Interviewer: What is the target?

Designer: A stage 0 sporulation protein A homolog from Lachnospiraceae, possibly just one domain of it.

Interviewer: The target sequence is: MRTILAVDDRKEILAGIEQLLSGECQVIAVSSRAMALKFLQQRLPHLVLVNTEMAEMDGLRLYVEMRENEKWEKIPVEKITYPFDAAALKQRVEMLLLEGAQEDNAYLPVIKDGRITEIPVDQIECVEIYDQVVIVRLQYQELRTRMTAGHIKKCLGERFLNVGDGLLINKKLIQNVSEGILYMKSGREHVLPLYERKKLTEQVKKMLLIERAGEA

The starting minibinder, 65 residues long, is: SLSDEEKEEMLKAIKKFFKNQKNGEINPEAERAAIKLIKYLDGQDTSETKAQLLEYYKILGEYNR

A model of the two together, with the target as the first chain:
């Protein structure tokens, strides 16, 4: 279950956020910058909702402290607005949680059957991005979801090779490349696009040489 | 030093930066400018000149358009 840290010195606002979002995620409501920092030192939330008009600039101070800390700098921060547009806030929160507010290199969050499911990135063989659907392929199963290409690439990072035409391939699961075909350890094959073929072939060969040298 | 009116205008620009911040897409130059102004207004970093602070304010103004 995803965690949202809500920071506002107004109790009625925190209660409203909890009531609005508690069915979809865990809401941790705190009334001060100090309490928010204590939580952040123990756990990383997936989203921070903050009142930027809190007394003594506490909301703005928290924002700066988060952006200047390498552990926290990628956590999305959203301004609390009042009164709430409940549908807009729920949709905004869902989009933020899916679009990689946390770069957790271990897991890729996807929507499956109306729920957020976390897929271990090391088990993903490839990701196929189409106009209206993203297919996440593991060795023996696949999941269909909607995510933006930019946020998928950000979540997967440099562990995946972008081979063009919406195809991202897990570098660790590549077995070989030969005659413009990339061979996966599972036996799956991918034809490299012609005008990127020389560049991608050289990149894969370098990766395999480094991997095999590290194994010796 | 900045007048109270100048500080209020800078705070308004900072708040508008948060309003315009959508879908996890962050303009790095605008964010840096916002952070610099926040730190000055909070009294954390007073080494900035008035000219530098006004430049950060202009950067936020361009982003906020």
């Amino acid at each position: 279950m995803r965690t949202i840290l809500a920071v506002d010195d107004r109790k009625e606002i925190l209660a409203g956020i909890e009531q609005l979002l508690s069915g979809e995620c865990q809401v941790i409501a705190v009334s001060s910058r100090a309490m928010a920092l204590k939580f952040l030192q123990q756990r990383l939330p997936h989203l921070v909702l903050v009142n930027t008009e809190m007394a003594e600039m506490d909301g703005l101070r928290l924002y700066v402290e988060m952006r200047e800390n390498e552990k926290w700098e990628k956590i999305p921060v959203e301004k609390i607005t009042y009164p709430f547009d409940a549908a807009a806030l729920k949709q905004r929160v869902e989009m933020l949680l899916l679009e990689g507010a946390q770069e957790d290199n271990a897991y890729l969050p996807v929507i499956k059957d109306g729920r957020i499911t976390e897929i271990p990135v090391d088990q993903i063989e490839c990701v196929e991005i189409y106009d209206q659907v993203v297919i996440v392929r593991l060795q023996y199963q696949e999941l269909r979801t909607r995510m933006t290409a930019g946020h998928i690439k950000k979540c997967l990072g440099e562990r995946f090779l972008n081979v063009g035409d919406g195809l991202l391939i897990n570098k660790k699961l590549i077995q070989n490349v030969s005659e413009g075909i990339l061979y996966m350890k599972s036996g799956r094959e991918h034809v490299l696009p012609l005008y990127e073929r020389k560049k991608l072939t050289e990149q894969v060969k370098k990766m395999l040489l480094i991997e095999r040298a590290g194994e010796a | 030093s900045l007048s109270d009116e100048e500080k209020e205008e800078m705070l308004k620009a900072i708040k508008k930066f948060f309003k315009n911040q959508k879908n996890g897409e962050i303009n790095p130059e605008a964010e840096r400018a916002a952070i610099k102004l926040i730190k000055y207004l909070d009294g954390q970093d007073t080494s900035e000149t008035k000219a530098q602070l006004l430049e950060y304010y202009k950067i936020l103004g361009e982003y906020n358009r």

Where does it sit?

Designer: Its first two helices lie against the target's helical residues Leu60, Arg61, Tyr63, Val64, Arg67 and Glu68. Thr52, Glu53 and Met57 contribute from loops, and Lys79 from a strand. All the structures and outcomes here are model predictions, untested by experiment.

Interviewer: I only want binder substitutions that improve binding. Does asparagine 23 to lysine with isoleucine 38 to methionine qualify?

Designer: It doesn't; predicted binding falls sharply. Asn23, in helix 1, only grazes the target, while Ile38, in helix 2, rests on the target's Leu60 and Val64. The variant cannot be placed reliably. Disturbing that hydrophobic contact is a plausible cause, but either substitution could be responsible.

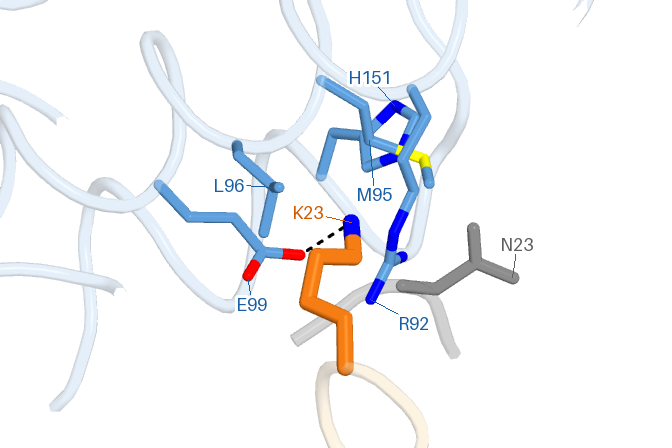
Asparagine 23 to lysine near the target's Leu96, Glu99 and His151, with the old side chain gray, the new one orange and target residues blue. Each close-up shows one of several predicted models, with close polar atoms joined by dashes; some don't hold up in repeat predictions, and the text doesn't count them.

Interviewer: How would you classify binding with lysine 15 to glutamate and asparagine 23 to serine?

Designer: Increased, in the prediction. Lys15, in helix 1, forms a salt bridge with the target's Glu53. Glutamate instead bridges to Lys79 and hydrogen-bonds to Thr52, though it sits near Glu53's like charge. Ser23 settles against the target's Leu96. Either substitution may help, and both enter the working design.

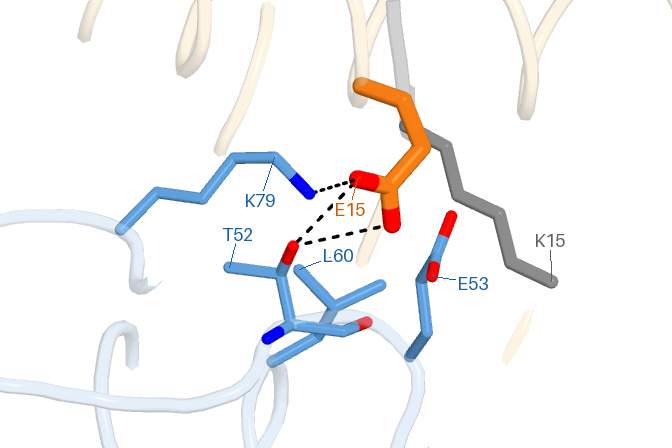
Lysine 15 to glutamate, with the target's Thr52, Glu53 and Lys79.

Interviewer: How does glutamate 15 to alanine with glutamate 25 to proline change affinity?

Designer: It probably lowers it, so neither is kept. Alanine is too short to keep Glu15's links to the target's Thr52 and Lys79, and the binder's Leu41 loses Met57. Loop position 25 makes no lasting contact either way, although proline could alter the backbone.

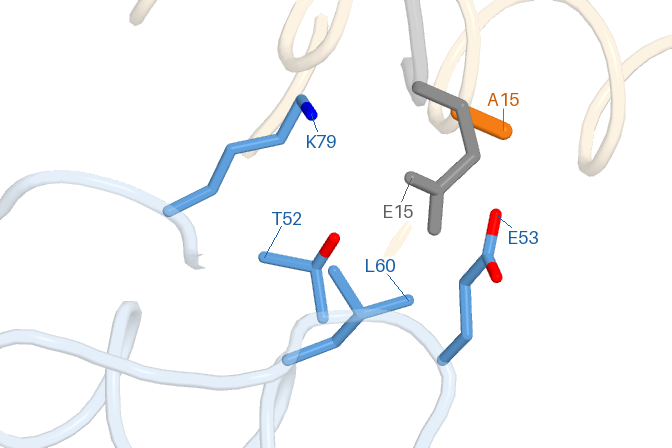
Glutamate 15 to alanine, with the target's Thr52, Glu53 and Lys79.

Interviewer: Does glutamate 15 to lysine with lysine 19 to serine bind more tightly than the working design?

Designer: No, predicted binding is essentially unchanged, and the working design stays. Lys15 gives up the target's Thr52 and Lys79 but regains the Glu53 salt bridge. Ser19, replacing a helix 1 lysine with no stable contact, hydrogen-bonds to Lys79. The exchanges may balance out.

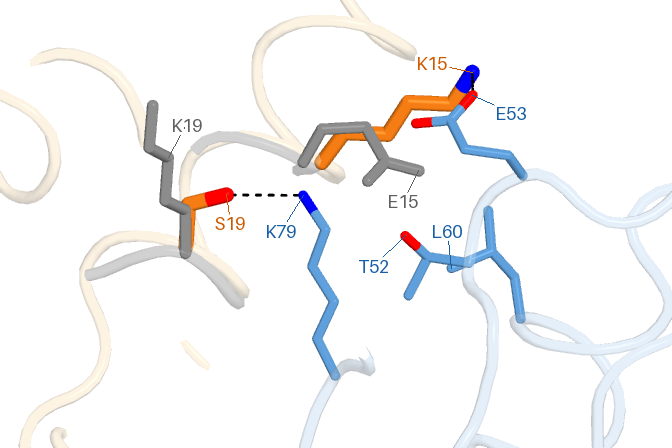
Glutamate 15 to lysine and lysine 19 to serine, with the target's Thr52, Glu53 and Lys79.

Interviewer: True or false: aspartate 42 to serine costs some binding.

Designer: False; it is predicted to gain binding, and it joins the working design. Position 42, in helix 2, loses its salt bridge with the target's Arg61 but still touches Arg61 and Met57. The binder's Leu11 now reaches Met57 too. Perhaps a small, neutral side chain lets the helices seat better, outweighing the lost charge pair.

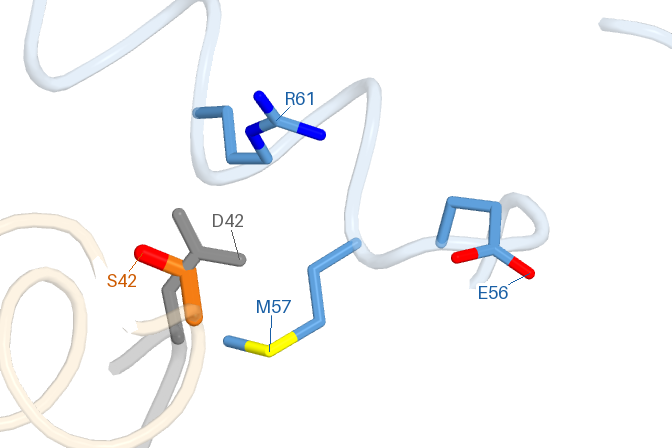
Aspartate 42 to serine, with the target's Met57 and Arg61.

Interviewer: Is binding gained or reduced with phenylalanine 18 to tyrosine and leucine 41 to methionine?

Designer: Greatly reduced, by the model, which finds no convincing bound arrangement. In the working design, helix 1's Phe18 nestles among the target's Thr52, Leu60, Tyr63 and Lys79, and helix 2's Leu41 meets Met57. An added hydroxyl may suit that enclosed spot poorly, though the methionine could contribute.

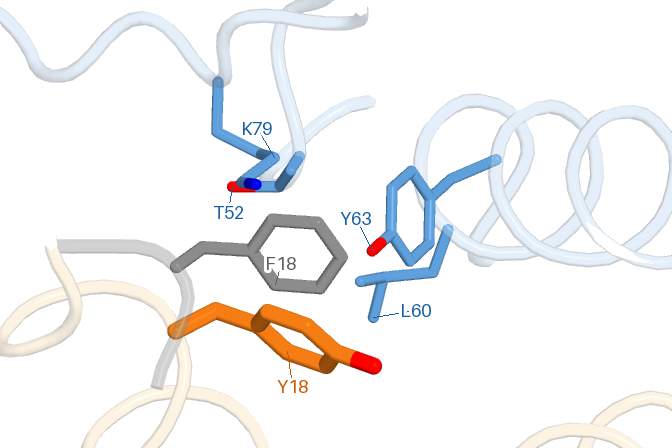
Phenylalanine 18 to tyrosine, with the target's Thr52, Leu60, Tyr63 and Lys79.

Interviewer: Does glutamate 15 to glutamine qualify as an improvement?

Designer: It doesn't; computed binding is about flat, so glutamate stays. In the current pose, Glu15 hydrogen-bonds to the target's Thr52 and lies close to Glu53. Glutamine avoids that like charge and hydrogen-bonds to Thr52, its backbone and Lys79. This suggests that polar contact matters more here than negative charge.

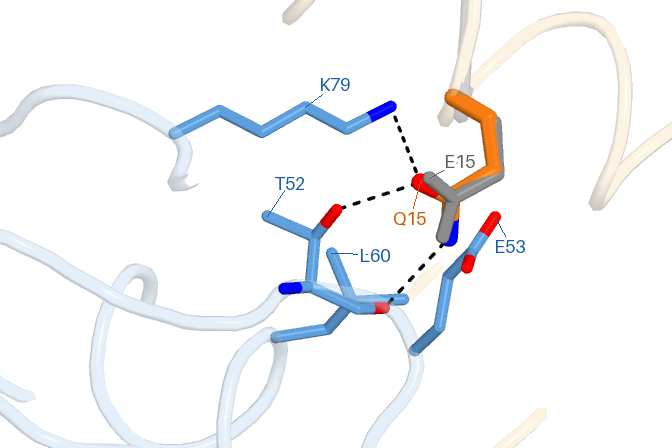
Glutamate 15 to glutamine, with the target's Thr52, Glu53 and Lys79.

Interviewer: Classify binding with phenylalanine 18 to isoleucine and lysine 39 to histidine.

Designer: Decreased, by a wide predicted margin. Ile18 keeps only the target's Tyr63, apparently unable to fill the ring's space. In helix 2, His39 still touches Val64 but trades lysine's salt bridge with Glu68 for a hydrogen bond. The binder's Glu31 and Ile35 also lose packing, and new contacts from Gln21 and Ser23 don't compensate.

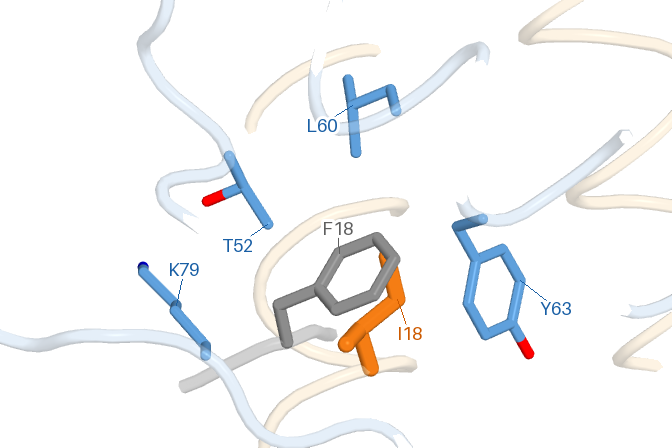
Phenylalanine 18 to isoleucine, with the target's Thr52, Leu60, Tyr63 and Lys79.

Interviewer: What happens to affinity with glutamate 15 to phenylalanine and phenylalanine 18 to tyrosine?

Designer: It probably drops a long way. Phe15 lies against the target's Glu53 and Leu60 but cannot hydrogen-bond to Thr52, and Tyr18 loses Thr52 as well. The binder's Leu11, Ile35 and Lys39 also shed contacts, suggesting a shift across both helices.

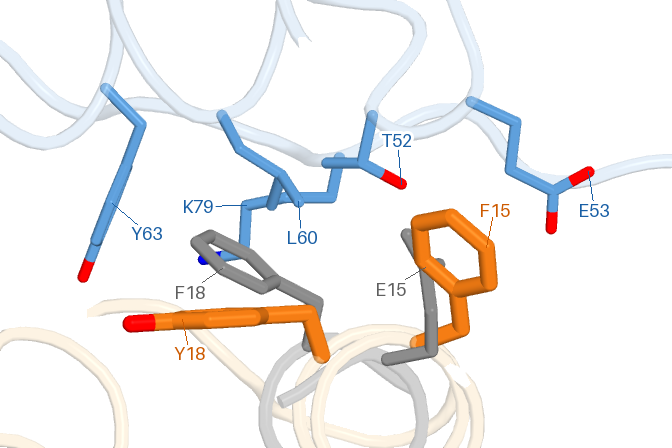
Glutamate 15 to phenylalanine and phenylalanine 18 to tyrosine, with the target's Thr52, Glu53, Leu60 and Tyr63.

Interviewer: Does leucine 11 to phenylalanine with leucine 41 to methionine bind more tightly?

Designer: No; predicted binding is weaker. Both leucines touch the target's Met57. Met41 still does, but Phe11, in helix 1, moves over to Glu53 and Leu60. The ring may be too bulky for the leucine's place, though its effect isn't isolated.

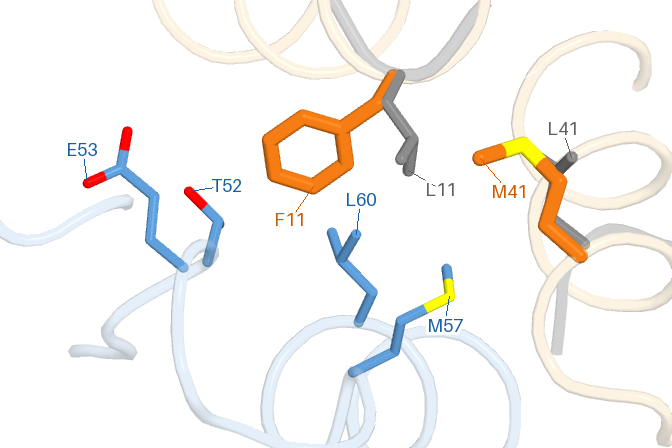
Leucine 11 to phenylalanine and leucine 41 to methionine, with the target's Glu53, Met57 and Leu60.

Interviewer: True or false: isoleucine 38 to tyrosine costs binding.

Designer: True, the predicted loss is large, and no dependable pose remains. Here the substitution acts alone. Isoleucine fits against the target's Leu60 and Val64, where a large ring with a polar tip probably lacks room.

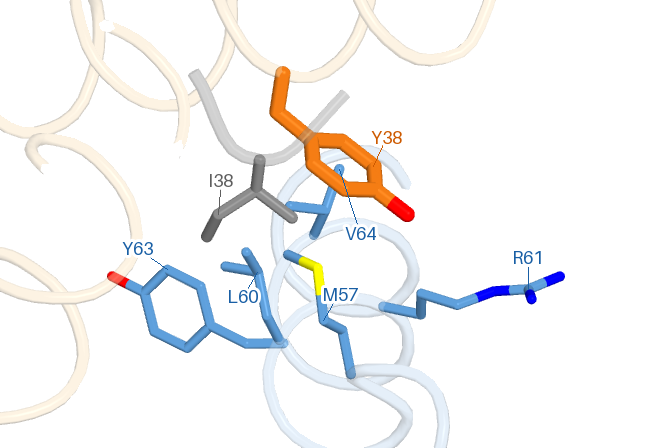
Isoleucine 38 to tyrosine, with the target's Leu60 and Val64.

Interviewer: Is binding gained or reduced with glutamate 31 to valine and isoleucine 38 to valine?

Designer: Reduced, according to the model. Glu31, in helix 2, hydrogen-bonds to the target's Tyr63 and pairs with Arg67; valine does neither and merely brushes Tyr63. Val38 keeps Leu60 and Val64. The binder's Phe17 picks up Tyr63, but Ile35 and Lys39 lose some packing. The missing polar links are a likely cause, though the smaller Val38 may matter too.

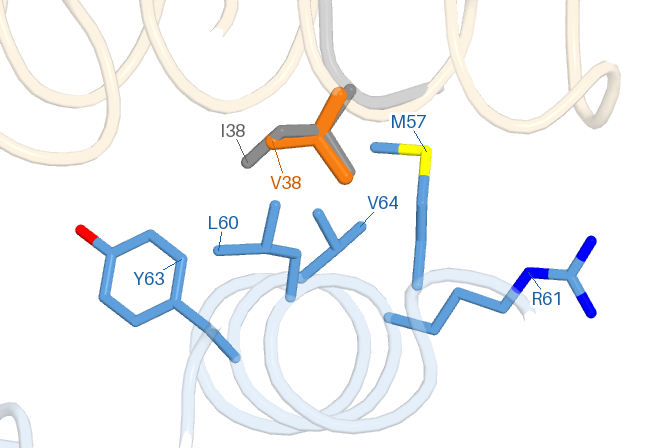
Isoleucine 38 to valine, with the target's Leu60 and Val64.

Interviewer: Does glutamate 31 to aspartate with lysine 39 to methionine earn a place?

Designer: It doesn't; computed binding goes down steeply. Asp31 packs less against the target's Tyr63 but keeps the hydrogen bond and the Arg67 salt bridge. Met39 retains Val64 but, being uncharged, loses the Glu68 salt bridge, which makes it the likelier cause.

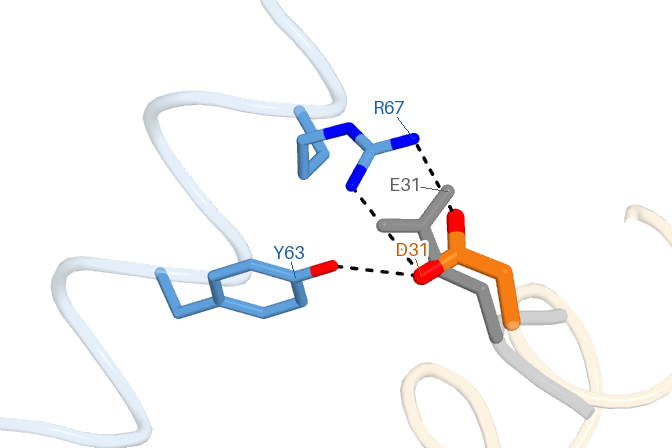
Glutamate 31 to aspartate, with the target's Tyr63 and Arg67.

Interviewer: How would you classify glutamate 15 to methionine with phenylalanine 18 to tyrosine?

Designer: Predicted binding is much decreased. Met15 touches only the target's Glu53, Tyr18 again misses Thr52, and the binder's Ile35 leaves Arg67. Every variant so far with Tyr18 fares very poorly, which casts suspicion on it, although it never appears alone.

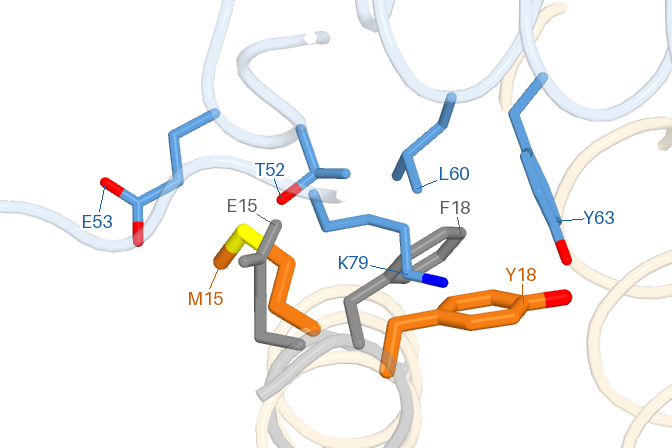
Glutamate 15 to methionine and phenylalanine 18 to tyrosine, with the target's Thr52, Glu53, Leu60 and Tyr63.

Interviewer: How does lysine 19 to glutamate with glutamate 31 to aspartate change affinity?

Designer: It probably raises it, and both enter the working design. Lys19 hardly reaches the target's Lys79 and shares its charge, whereas Glu19 lies against it and forms a salt bridge. Asp31 keeps the links to Tyr63 and Arg67. The new charge pair plausibly explains the gain, though it isn't isolated. Aspartate's presence here also points to Met39 as the earlier problem.

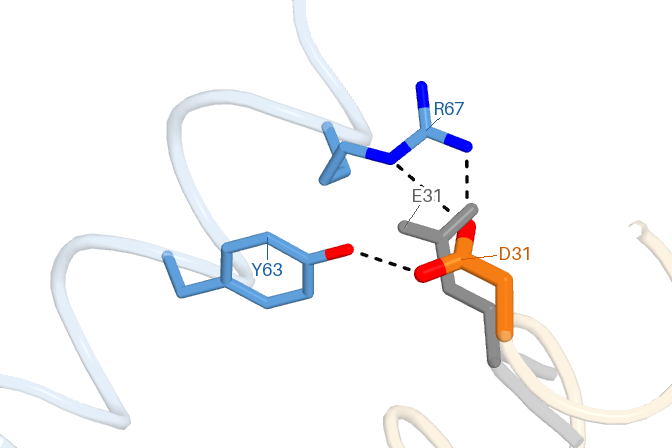
Glutamate 31 to aspartate, with the target's Tyr63 and Arg67.

Interviewer: Does glutamate 25 to asparagine with isoleucine 35 to leucine bind more tightly?

Designer: No; predicted binding is far weaker. Position 25 still has no lasting target contact. In helix 2, Leu35 keeps isoleucine's contacts with the target's Val64 and Arg67 and adds Tyr63. These contacts don't explain the drop.

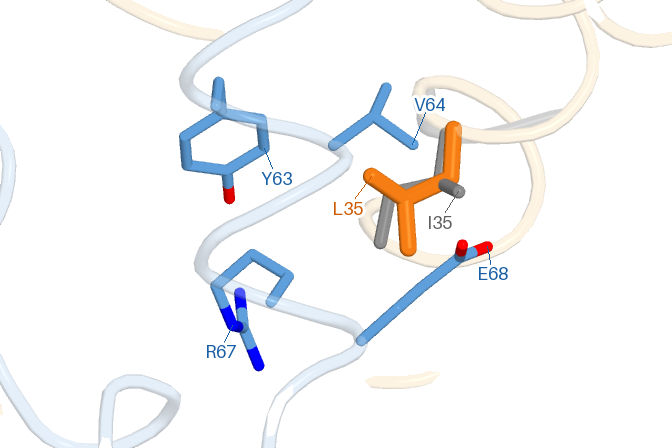
Isoleucine 35 to leucine, with the target's Tyr63, Val64 and Arg67.

Interviewer: True or false: isoleucine 14 to tyrosine costs binding.

Designer: True, and heavily so in the prediction, which yields no trustworthy complex. Ile14, in helix 1, sits against the target's Leu60. As at position 38, tyrosine is probably too large and polar for the space.

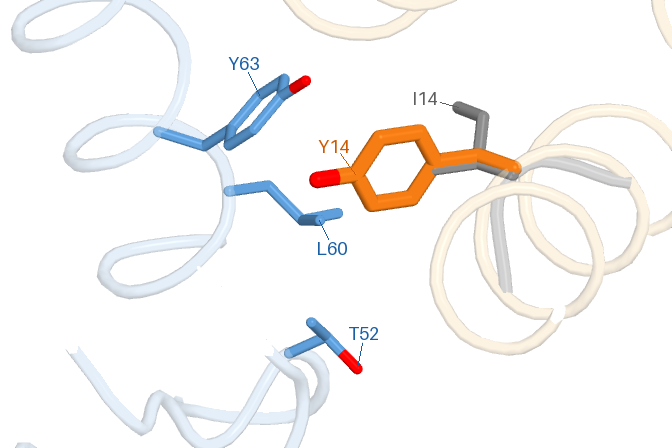
Isoleucine 14 to tyrosine, overlaid on the working design's pose, with the target's Thr52, Leu60 and Tyr63.

Interviewer: Which design comes out best overall?

Designer: The one carrying Glu15, Glu19, Ser23, Asp31 and Ser42. It is predicted to bind far better than the start, with a confidently modelled interface.

Its sequence is: SLSDEEKEEMLKAIEKFFENQKSGEINPEADRAAIKLIKYLSGQDTSETKAQLLEYYKILGEYNR

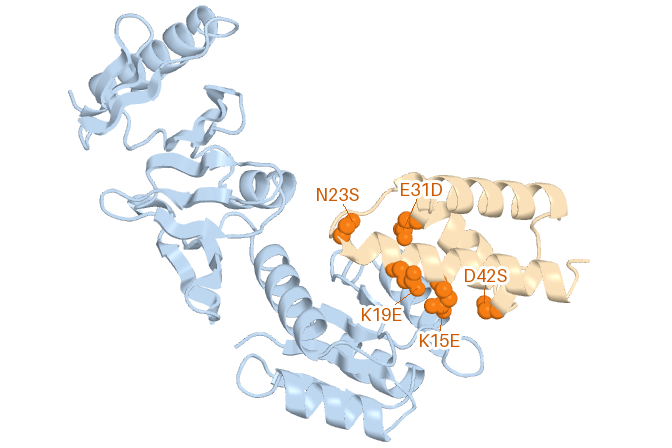
The whole final complex, with the target pale blue, the binder pale orange and side chains that differ from the start as orange spheres.

Interviewer: What does this target want from a binder?

Designer: The predictions favor a closely fitted hydrophobic center. The binder's Ile14, Phe18 and Ile38 surround the target's Leu60, Ile35 and Ile38 cover Val64, and Leu11 and Leu41 meet Met57.

Around that center, they favor matched polar groups. Binder position 15 suits a long polar side chain, with glutamate and glutamine about equal beside the target's Thr52. The best design also pairs Glu19 with the target's Lys79, Asp31 with Tyr63 and Arg67, and Lys39 with Glu68. At position 42, serine is preferred to aspartate, despite the lost salt bridge.

They argue against tyrosine at 14 or 38. Less certainly, because those substitutions come in pairs, they also disfavor replacing Phe18, Ile35 or Lys39, enlarging Leu11, and putting nonpolar side chains at 15 or 31.